User: The target is an RND transporter from Pseudomonadota, possibly just one domain of it.

Target sequence: MKKLLIAGLLGSCLSLSAHASDEHAGHHGAVQTEASMSQGEVRKVDMASGKVTLRHGPIANLGMPPMTMVFTAKDKSQLEGLAVGDKVQFAADKEGSQYVVTELKAAD

Starting binder: SAELTFDEIMDVTEDVMEEFVDELSSAELFEIDREFRRLVRRRGLEAALAEMFRRAGRKSAAWVRFFERLERRLREKARRKAQ

This is the structural model for those sequences.
């Protein structure tokens, strides 16, 4: 395999900056769709503390790469029926010093 | 040691993080992942571990235990890979 050092920097990515300035776009569409929710696998469920450990893909609104982390469920009932190994779709947010799951559902 | 790939290093790191979810907060786990990942990329594994051990001594005993276990697991993986 070859390592290519390409100075293929194109100024055409200027269009990306227009998204943030136009219509408060950082707030709209992507979070509202099921396709924009994050994906993860349940690694541990702690019903007593209302916490779930997820090995998850990227979480765009938090700037998180794929990693394993503990989330607090805003409503403990969201964790009912979850088992280790379950695939889930979820929305996450930072509330104060905690990371929380605001929505969670089975992905099958 | 230097024989592990970045992906192998981070896989082991995530396994150890899962073991520490009751001892470290989510903010601490995120900080550990972000800073260790950055240091491994920029300075390599040994320098990254040395720096994180220095930081851990100023944080908490749980941080020190995390990196002690991580270092042990990484050494074991490197030895098995070298066979």
């Amino acid at each position: 395999m070859k390592k290519l050092l390409i100075a293929g920097l194109l100024g055409s990515c200027l269009s990306l900056s227009a998204h943030a300035s136009d219509e408060h776009a950082g707030h709209h569409g992507a979070v509202q769709t099921e396709a924009s929710m994050s994906q993860g696998e349940v690694r541990k469920v702690d019903m007593a503390s209302g916490k779930v450990t997820l090995r998850h893909g990227p979480i765009a609104n938090l700037g998180m790469p794929p990693m394993t982390m503990v989330f607090t469920a805003k409503d403990k009932s969201q964790l009912e029926g979850l088992a280790v190994g379950d695939k889930v779709q979820f929305a996450a947010d930072k509330e104060g010093s905690q990371y929380v799951v605001t929505e969670l559902k089975a992905a099958d | 040691s230097a024989e592990l790939t970045f992906d192998e290093i981070m896989d082991v790191t995530e396994d150890v993080m899962e073991e520490f979810v009751d001892e470290l907060s989510s903010a601490e786990l995120f900080e550990i992942d972000r800073e260790f990942r950055r240091l491994v990329r920029r300075r390599g594994l040994e320098a990254a571990l040395a720096e994180m051990f220095r930081r851990a001594g100023r944080k908490s005993a749980a941080w020190v235990r995390f990196f002690e276990r991580l270092e042990r697991r990484l050494r074991e993986k490197a030895r098995r890979k070298a066979q």

However plausible they look, all structures and binding effects here are computed, not measured.

In the first trial, does tyrosine in place of the binder's Asp22 make a better binder than the starting design?

Expert: No, they are predicted to be on par. Asp22, in the first helix, forms a salt bridge with the target's Lys44. Tyrosine instead packs against that lysine and hydrogen-bonds to the target's Thr53, while the pose shifts and the binder's Asp11 and Asp33 lose contacts. Gains and losses seem to cancel, and the starting design remains the baseline.

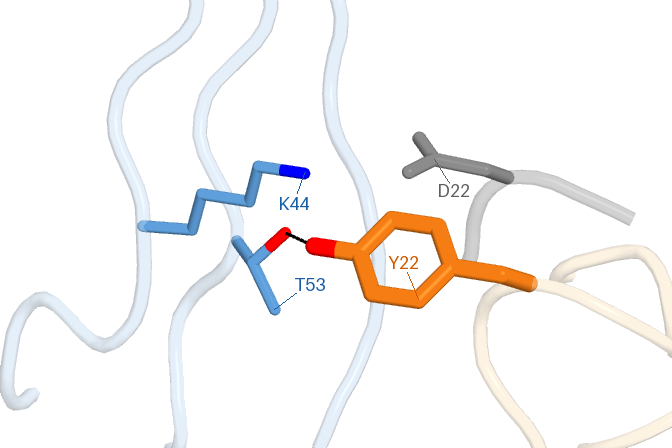
Tyrosine in place of Asp22 near the target's Lys44 and Thr53, with the old side chain gray, the new one orange and target residues blue. Throughout, dashed lines are the polar contacts of just the one model drawn; the text follows the consensus of the predictions, so the two can differ.

User: What is your verdict on glutamate in place of the binder's Phe30?

Expert: Unfavourable; predicted binding goes down. Phe30, in the second helix, rests on the target's Met64 and Met67. The glutamate variant has no reliable pose, so its contacts are unknown, but a charge is probably ill suited to this greasy patch. Phe30 stays.

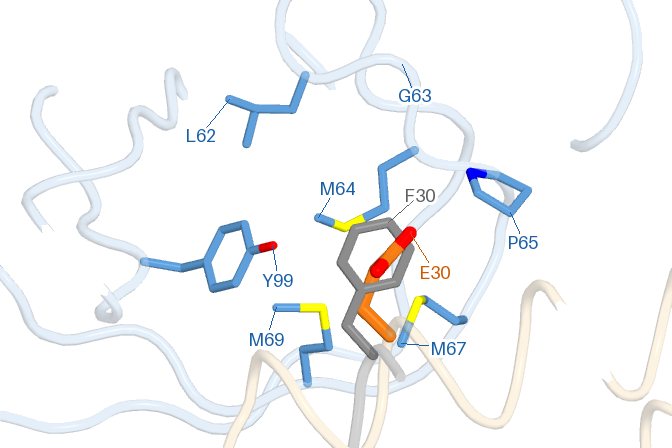
Glutamate in place of Phe30, with target residues including Met64, Pro65 and Met67.

User: What would you expect from methionine in place of the binder's Glu14?

Expert: It should strengthen predicted binding greatly. Glu14, in the first helix, packs only against the target's Met67. Methionine keeps that contact, reaches the target's Arg55 and Pro66, and makes a backbone hydrogen bond to Thr68. As the pose shifts, the binder's Met17, Glu18 and Arg37 gain contacts with the target's Met67, Thr68 and Pro65, respectively. A flexible, uncharged chain probably nestles here more easily than a carboxylate, which is costly to strip of water. This becomes the baseline.

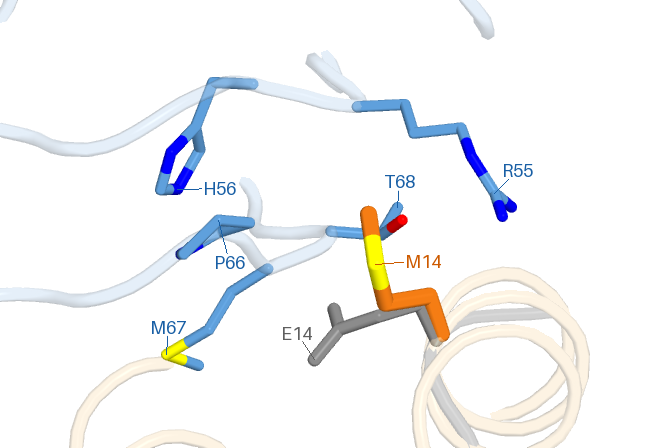
Methionine in place of Glu14 by the target's Arg55, Pro66, Met67 and Thr68, with the old binder laid onto the new pose.

User: Is threonine in place of the binder's Ile9 an improvement?

Expert: No; modelled binding is neither better nor worse. The pose moves, but neither residue at this first-helix position holds a steady contact with the target, which may explain the indifference. Ile9 is kept.

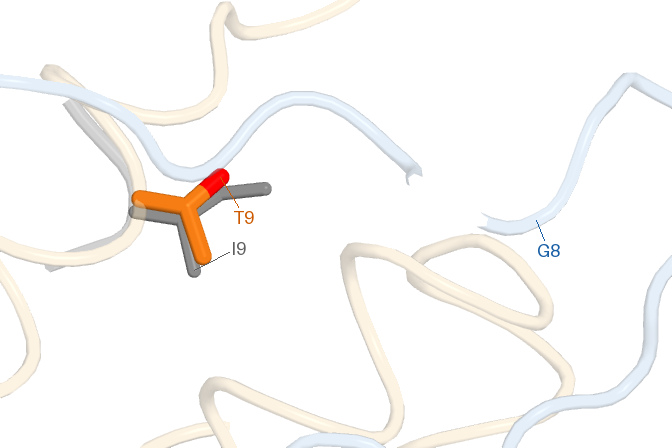
Threonine in place of Ile9, with the target's Gly8.

User: Does glutamate in place of the binder's Asp33 beat the baseline?

Expert: No, it is predicted to be a far poorer binder. Asp33, in the second helix, lies against the target's Met67, whereas glutamate lies against Pro65 in a shifted pose. The extra carbon may push the charge into nonpolar surroundings, though the contacts alone hardly explain so large a drop. The mutation is discarded.

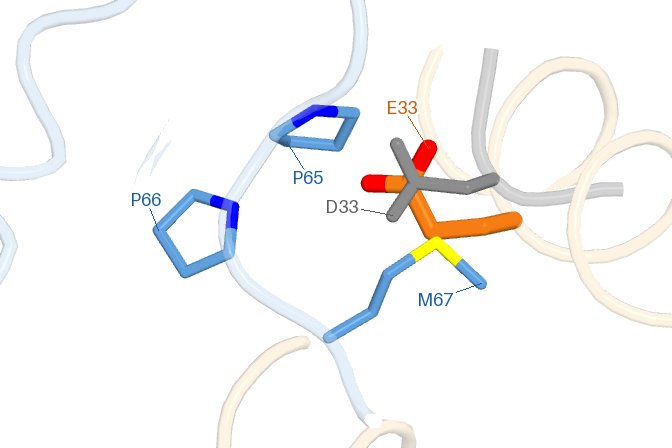
Glutamate in place of Asp33, with the target's Pro65, Pro66 and Met67.

User: How would you judge methionine in place of the binder's Arg41?

Expert: Neutral; computed binding is flat. Although the pose shifts, this second-helix position has no lasting contact with the target either way, so its charge appears to matter little. The baseline stands.

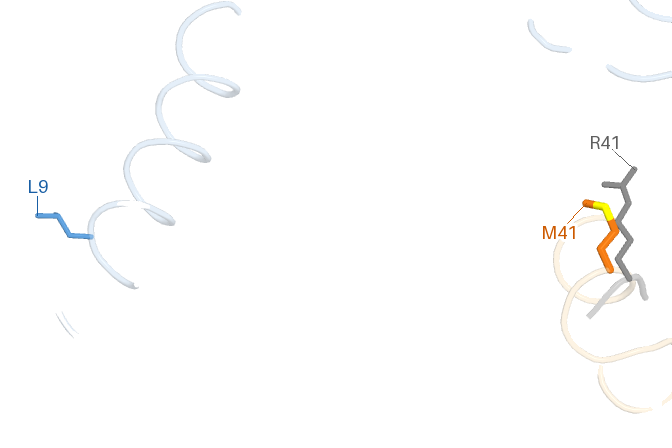
Methionine in place of Arg41, with the target's Leu9.

User: What should glutamate in place of the binder's Asp15 do to binding?

Expert: The prediction is that it weakens it sharply. Asp15, in the first helix, forms a salt bridge with the target's Arg55. Glutamate has the same charge yet finds no steady partner, the pose shifts, and the binder's Met17 comes off the target's Met67. The bridge seems to depend on aspartate's shorter reach, so Asp15 stays.

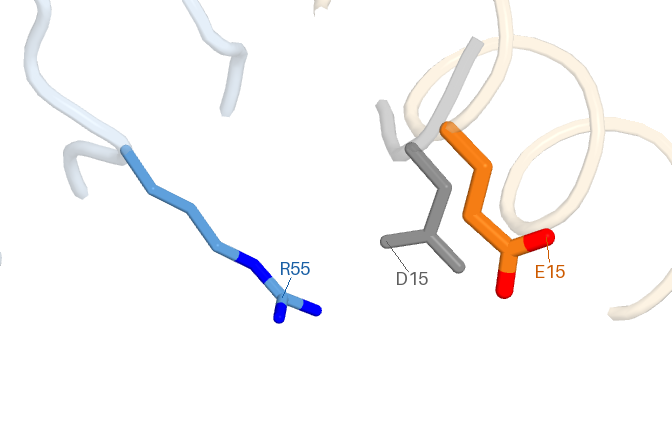
Glutamate in place of Asp15, with the target's Arg55.

User: Does lysine in place of the binder's Glu71 improve binding?

Expert: No, it is predicted neither to help nor to hurt. Glu71, in the fourth helix, only grazes the target's Lys2 and Leu5, and lysine makes no steady contact in the shifted pose. There is apparently little to lose, and the baseline is unchanged.

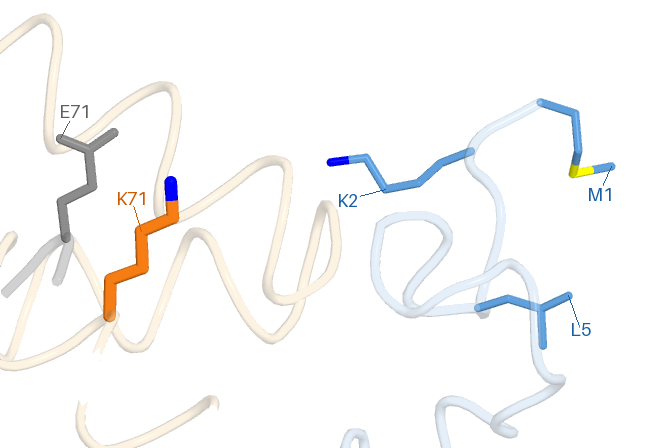
Lysine in place of Glu71, with the target's Met1, Lys2 and Leu5.

User: Is the binder with alanine in place of its Arg73 better than the baseline?

Expert: Yes, it is predicted to be the better binder. The pose shifts, but neither residue at this fourth-helix position touches the target steadily, so the contacts do not explain the gain. Alanine favours helices, and an indirect effect through the binder's fold is one guess. Ala73 joins Met14 in the baseline.

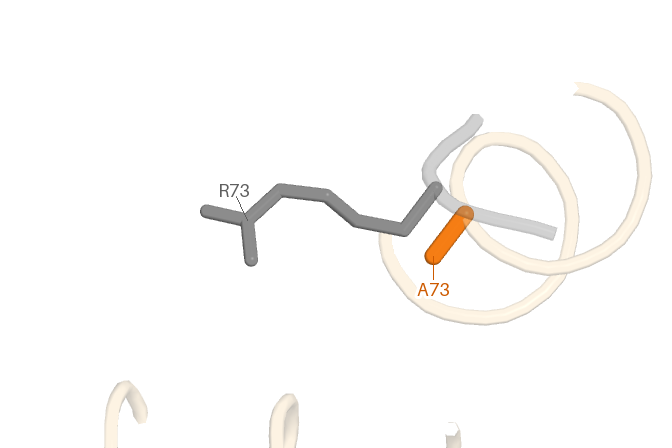
Alanine in place of Arg73, with no target residue close enough to draw.

User: What is the verdict on methionine in place of the binder's Asp33?

Expert: Favourable; modelled binding goes up. Where aspartate meets only the target's Met67, methionine covers Pro65 too. The binder's Phe30 extends onto the target's Gly63 and Pro65, and its Asp11 adds a backbone hydrogen bond to the target's Arg55, although Asp22 loses its salt bridge to Lys44. Since glutamate fares so badly here, a long side chain seems useful only if it is nonpolar. Met33 is carried forward.

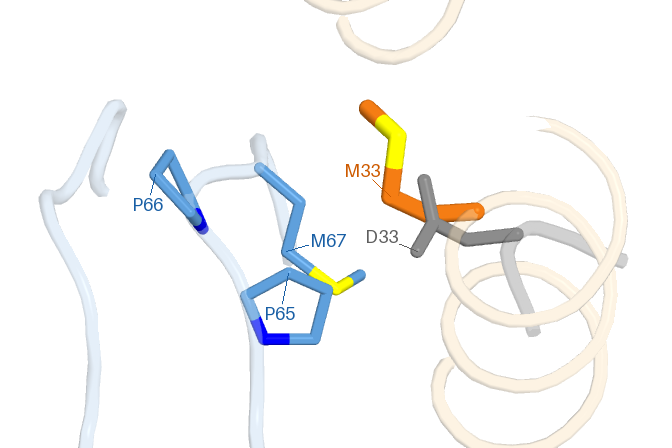
Methionine in place of Asp33, with the target's Pro65, Pro66 and Met67.

User: What effect do you expect from glutamine in place of the binder's Met17?

Expert: Probably none, going by the predictions. Met17, in the first helix, packs on the target's Met67. Glutamine does too, while also touching the target's Thr68 and hydrogen-bonding to its backbone. In the shifted pose, the binder's Glu18 gains a salt bridge to the target's Arg55, and both Glu18 and Val21 make new contacts with Thr68. However, the binder's Asp11 loses its bonds to Arg55, and Met14 its hydrogen bond to Thr68. The exchange looks even, and Met17 stays.

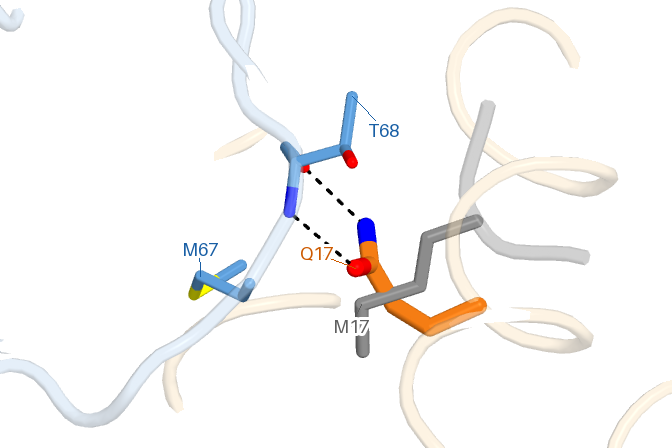
Glutamine in place of Met17, with the target's Met67 and Thr68.

User: Would leucine in place of the binder's Phe30 be an improvement?

Expert: No; computed binding is about the same. Leucine gives up the target's Gly63 but still covers Met64, Pro65 and Met67. The pose shifts, letting the binder's Arg34 touch the target's Pro65 and hydrogen-bond to the backbone of Leu62 and Gly63. Taken with the glutamate trial, this suggests the site needs hydrophobic bulk but not necessarily a ring. The baseline keeps Phe30.

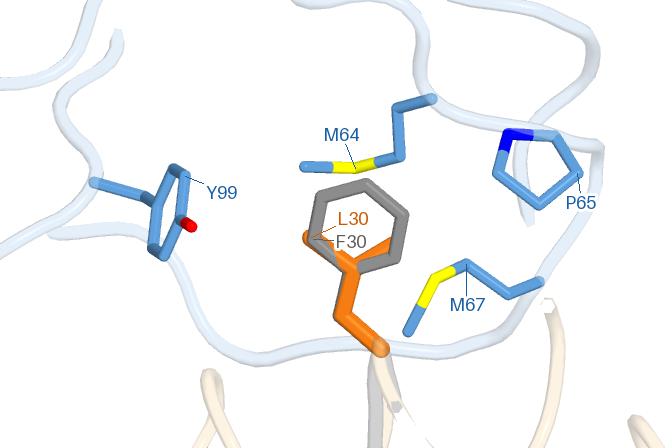
Leucine in place of Phe30 by the target's Met64, Pro65 and Met67, with the old binder laid onto the new pose.

User: Does isoleucine in place of the binder's Ala27 outdo the baseline?

Expert: No, the predictions put them level. Ala27, in the second helix, just brushes the target's Tyr99. Isoleucine packs against the target's Ser97, but the pose shifts and the binder's Phe30 loses touch with the target's Gly63, perhaps offsetting the gain. Ala27 remains.

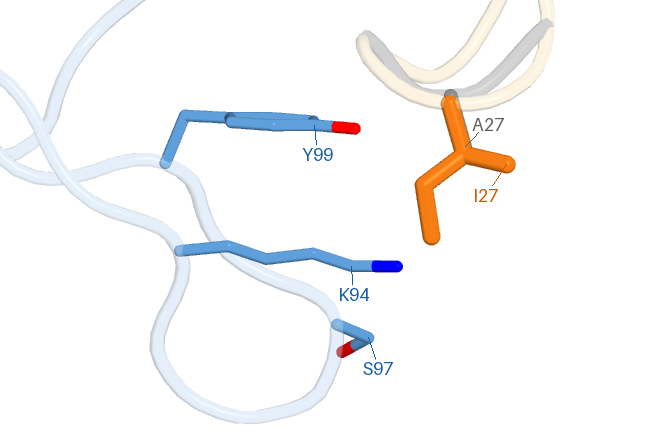
Isoleucine in place of Ala27, with the target's Lys94, Ser97 and Tyr99.

User: How do you rate arginine in place of the binder's Glu18?

Expert: Very unfavourable; predicted binding falls steeply. Glu18, in the first helix, packs against the target's Arg43 and Thr68 and forms a salt bridge with Arg43. The variant cannot be placed with confidence, but reversing the charge probably turns that attraction into repulsion. Glu18 is retained.

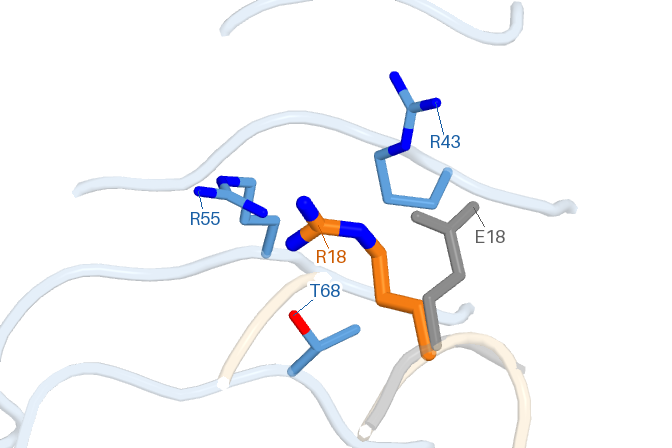
Arginine in place of Glu18 by the target's Arg43, Arg55 and Thr68, with the variant laid onto the earlier design's pose.

User: What is methionine in place of the binder's Ala27 likely to do?

Expert: Probably nothing to predicted binding. Methionine reaches the target's Ser97 and Tyr99, well beyond alanine's light touch, but the binder's Phe30 again loses the target's Gly63. As with isoleucine, extra bulk seems tolerated without reward, and the baseline holds.

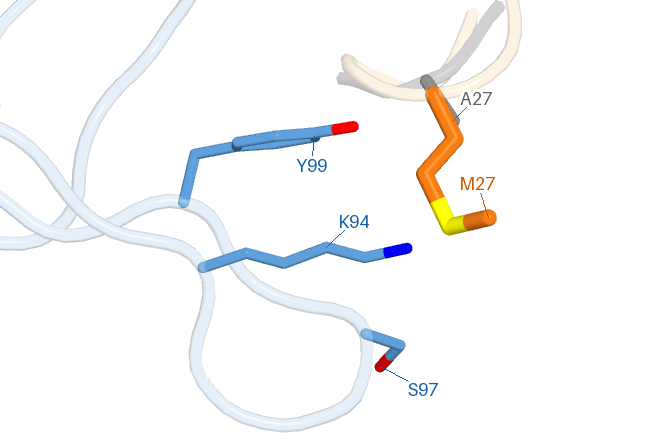
Methionine in place of Ala27, with the target's Lys94, Ser97 and Tyr99.

User: Does alanine in place of the binder's Met17 represent an improvement?

Expert: No, it is a large predicted regression. Alanine loses the target's Met67 and scarcely reaches Thr68. The pose shifts, the binder's Met33 leaves the target's Pro65, and Asp11 loses its backbone hydrogen bond to the target's Arg55. Because glutamine is tolerated, reach seems to matter more here than strict hydrophobicity. Met17 is kept.

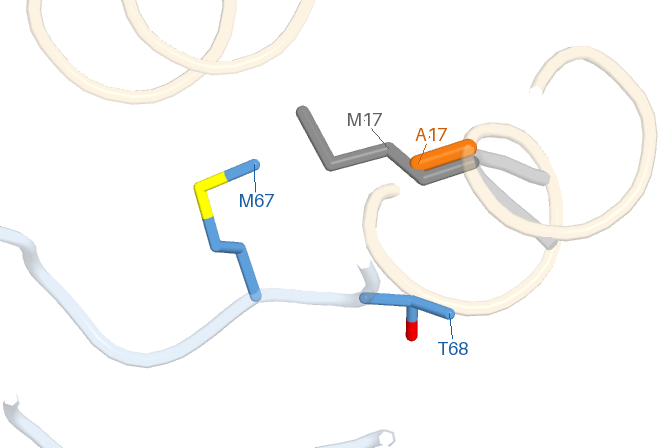
Alanine in place of Met17, with the target's Met67 and Thr68.

User: Which design comes out best, and what does this target want from a binder?

Expert: The best has methionine in place of both Glu14 and Asp33, and alanine in place of Arg73. It is predicted to bind far better than the starting design, with a confidently modelled interface.

Final binder: SAELTFDEIMDVTMDVMEEFVDELSSAELFEIMREFRRLVRRRGLEAALAEMFRRAGRKSAAWVRFFERLERALREKARRKAQ

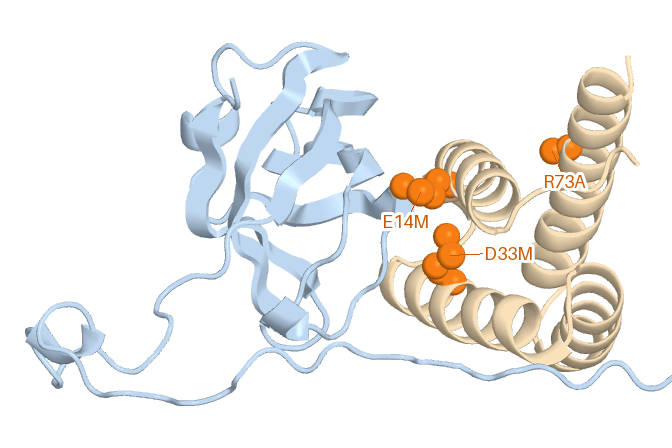
The final complex, with the target pale blue, the binder pale orange and side chains that differ from the start as orange spheres.

The predictions favour covering the target's Met64, Pro65, Pro66 and Met67 with sizeable uncharged side chains from the binder's first two helices: methionine at 14 and 33, phenylalanine or leucine at 30, and methionine or glutamine at 17. Beside this patch, they favour the binder's Asp15 against the target's Arg55 and its Glu18 against Arg43. The binder's Asp11, Val21, Ser26 and Arg37 also contact the target, but no trial mutates them.

Binder positions 9, 22, 27, 41 and 71 tolerate the mutations tried, and alanine is favoured at 73 for unclear reasons. The predictions argue against glutamate at 14, 30 or 33, lengthening Asp15, reversing the charge at 18, and shrinking position 17 until it no longer reaches the target's Met67.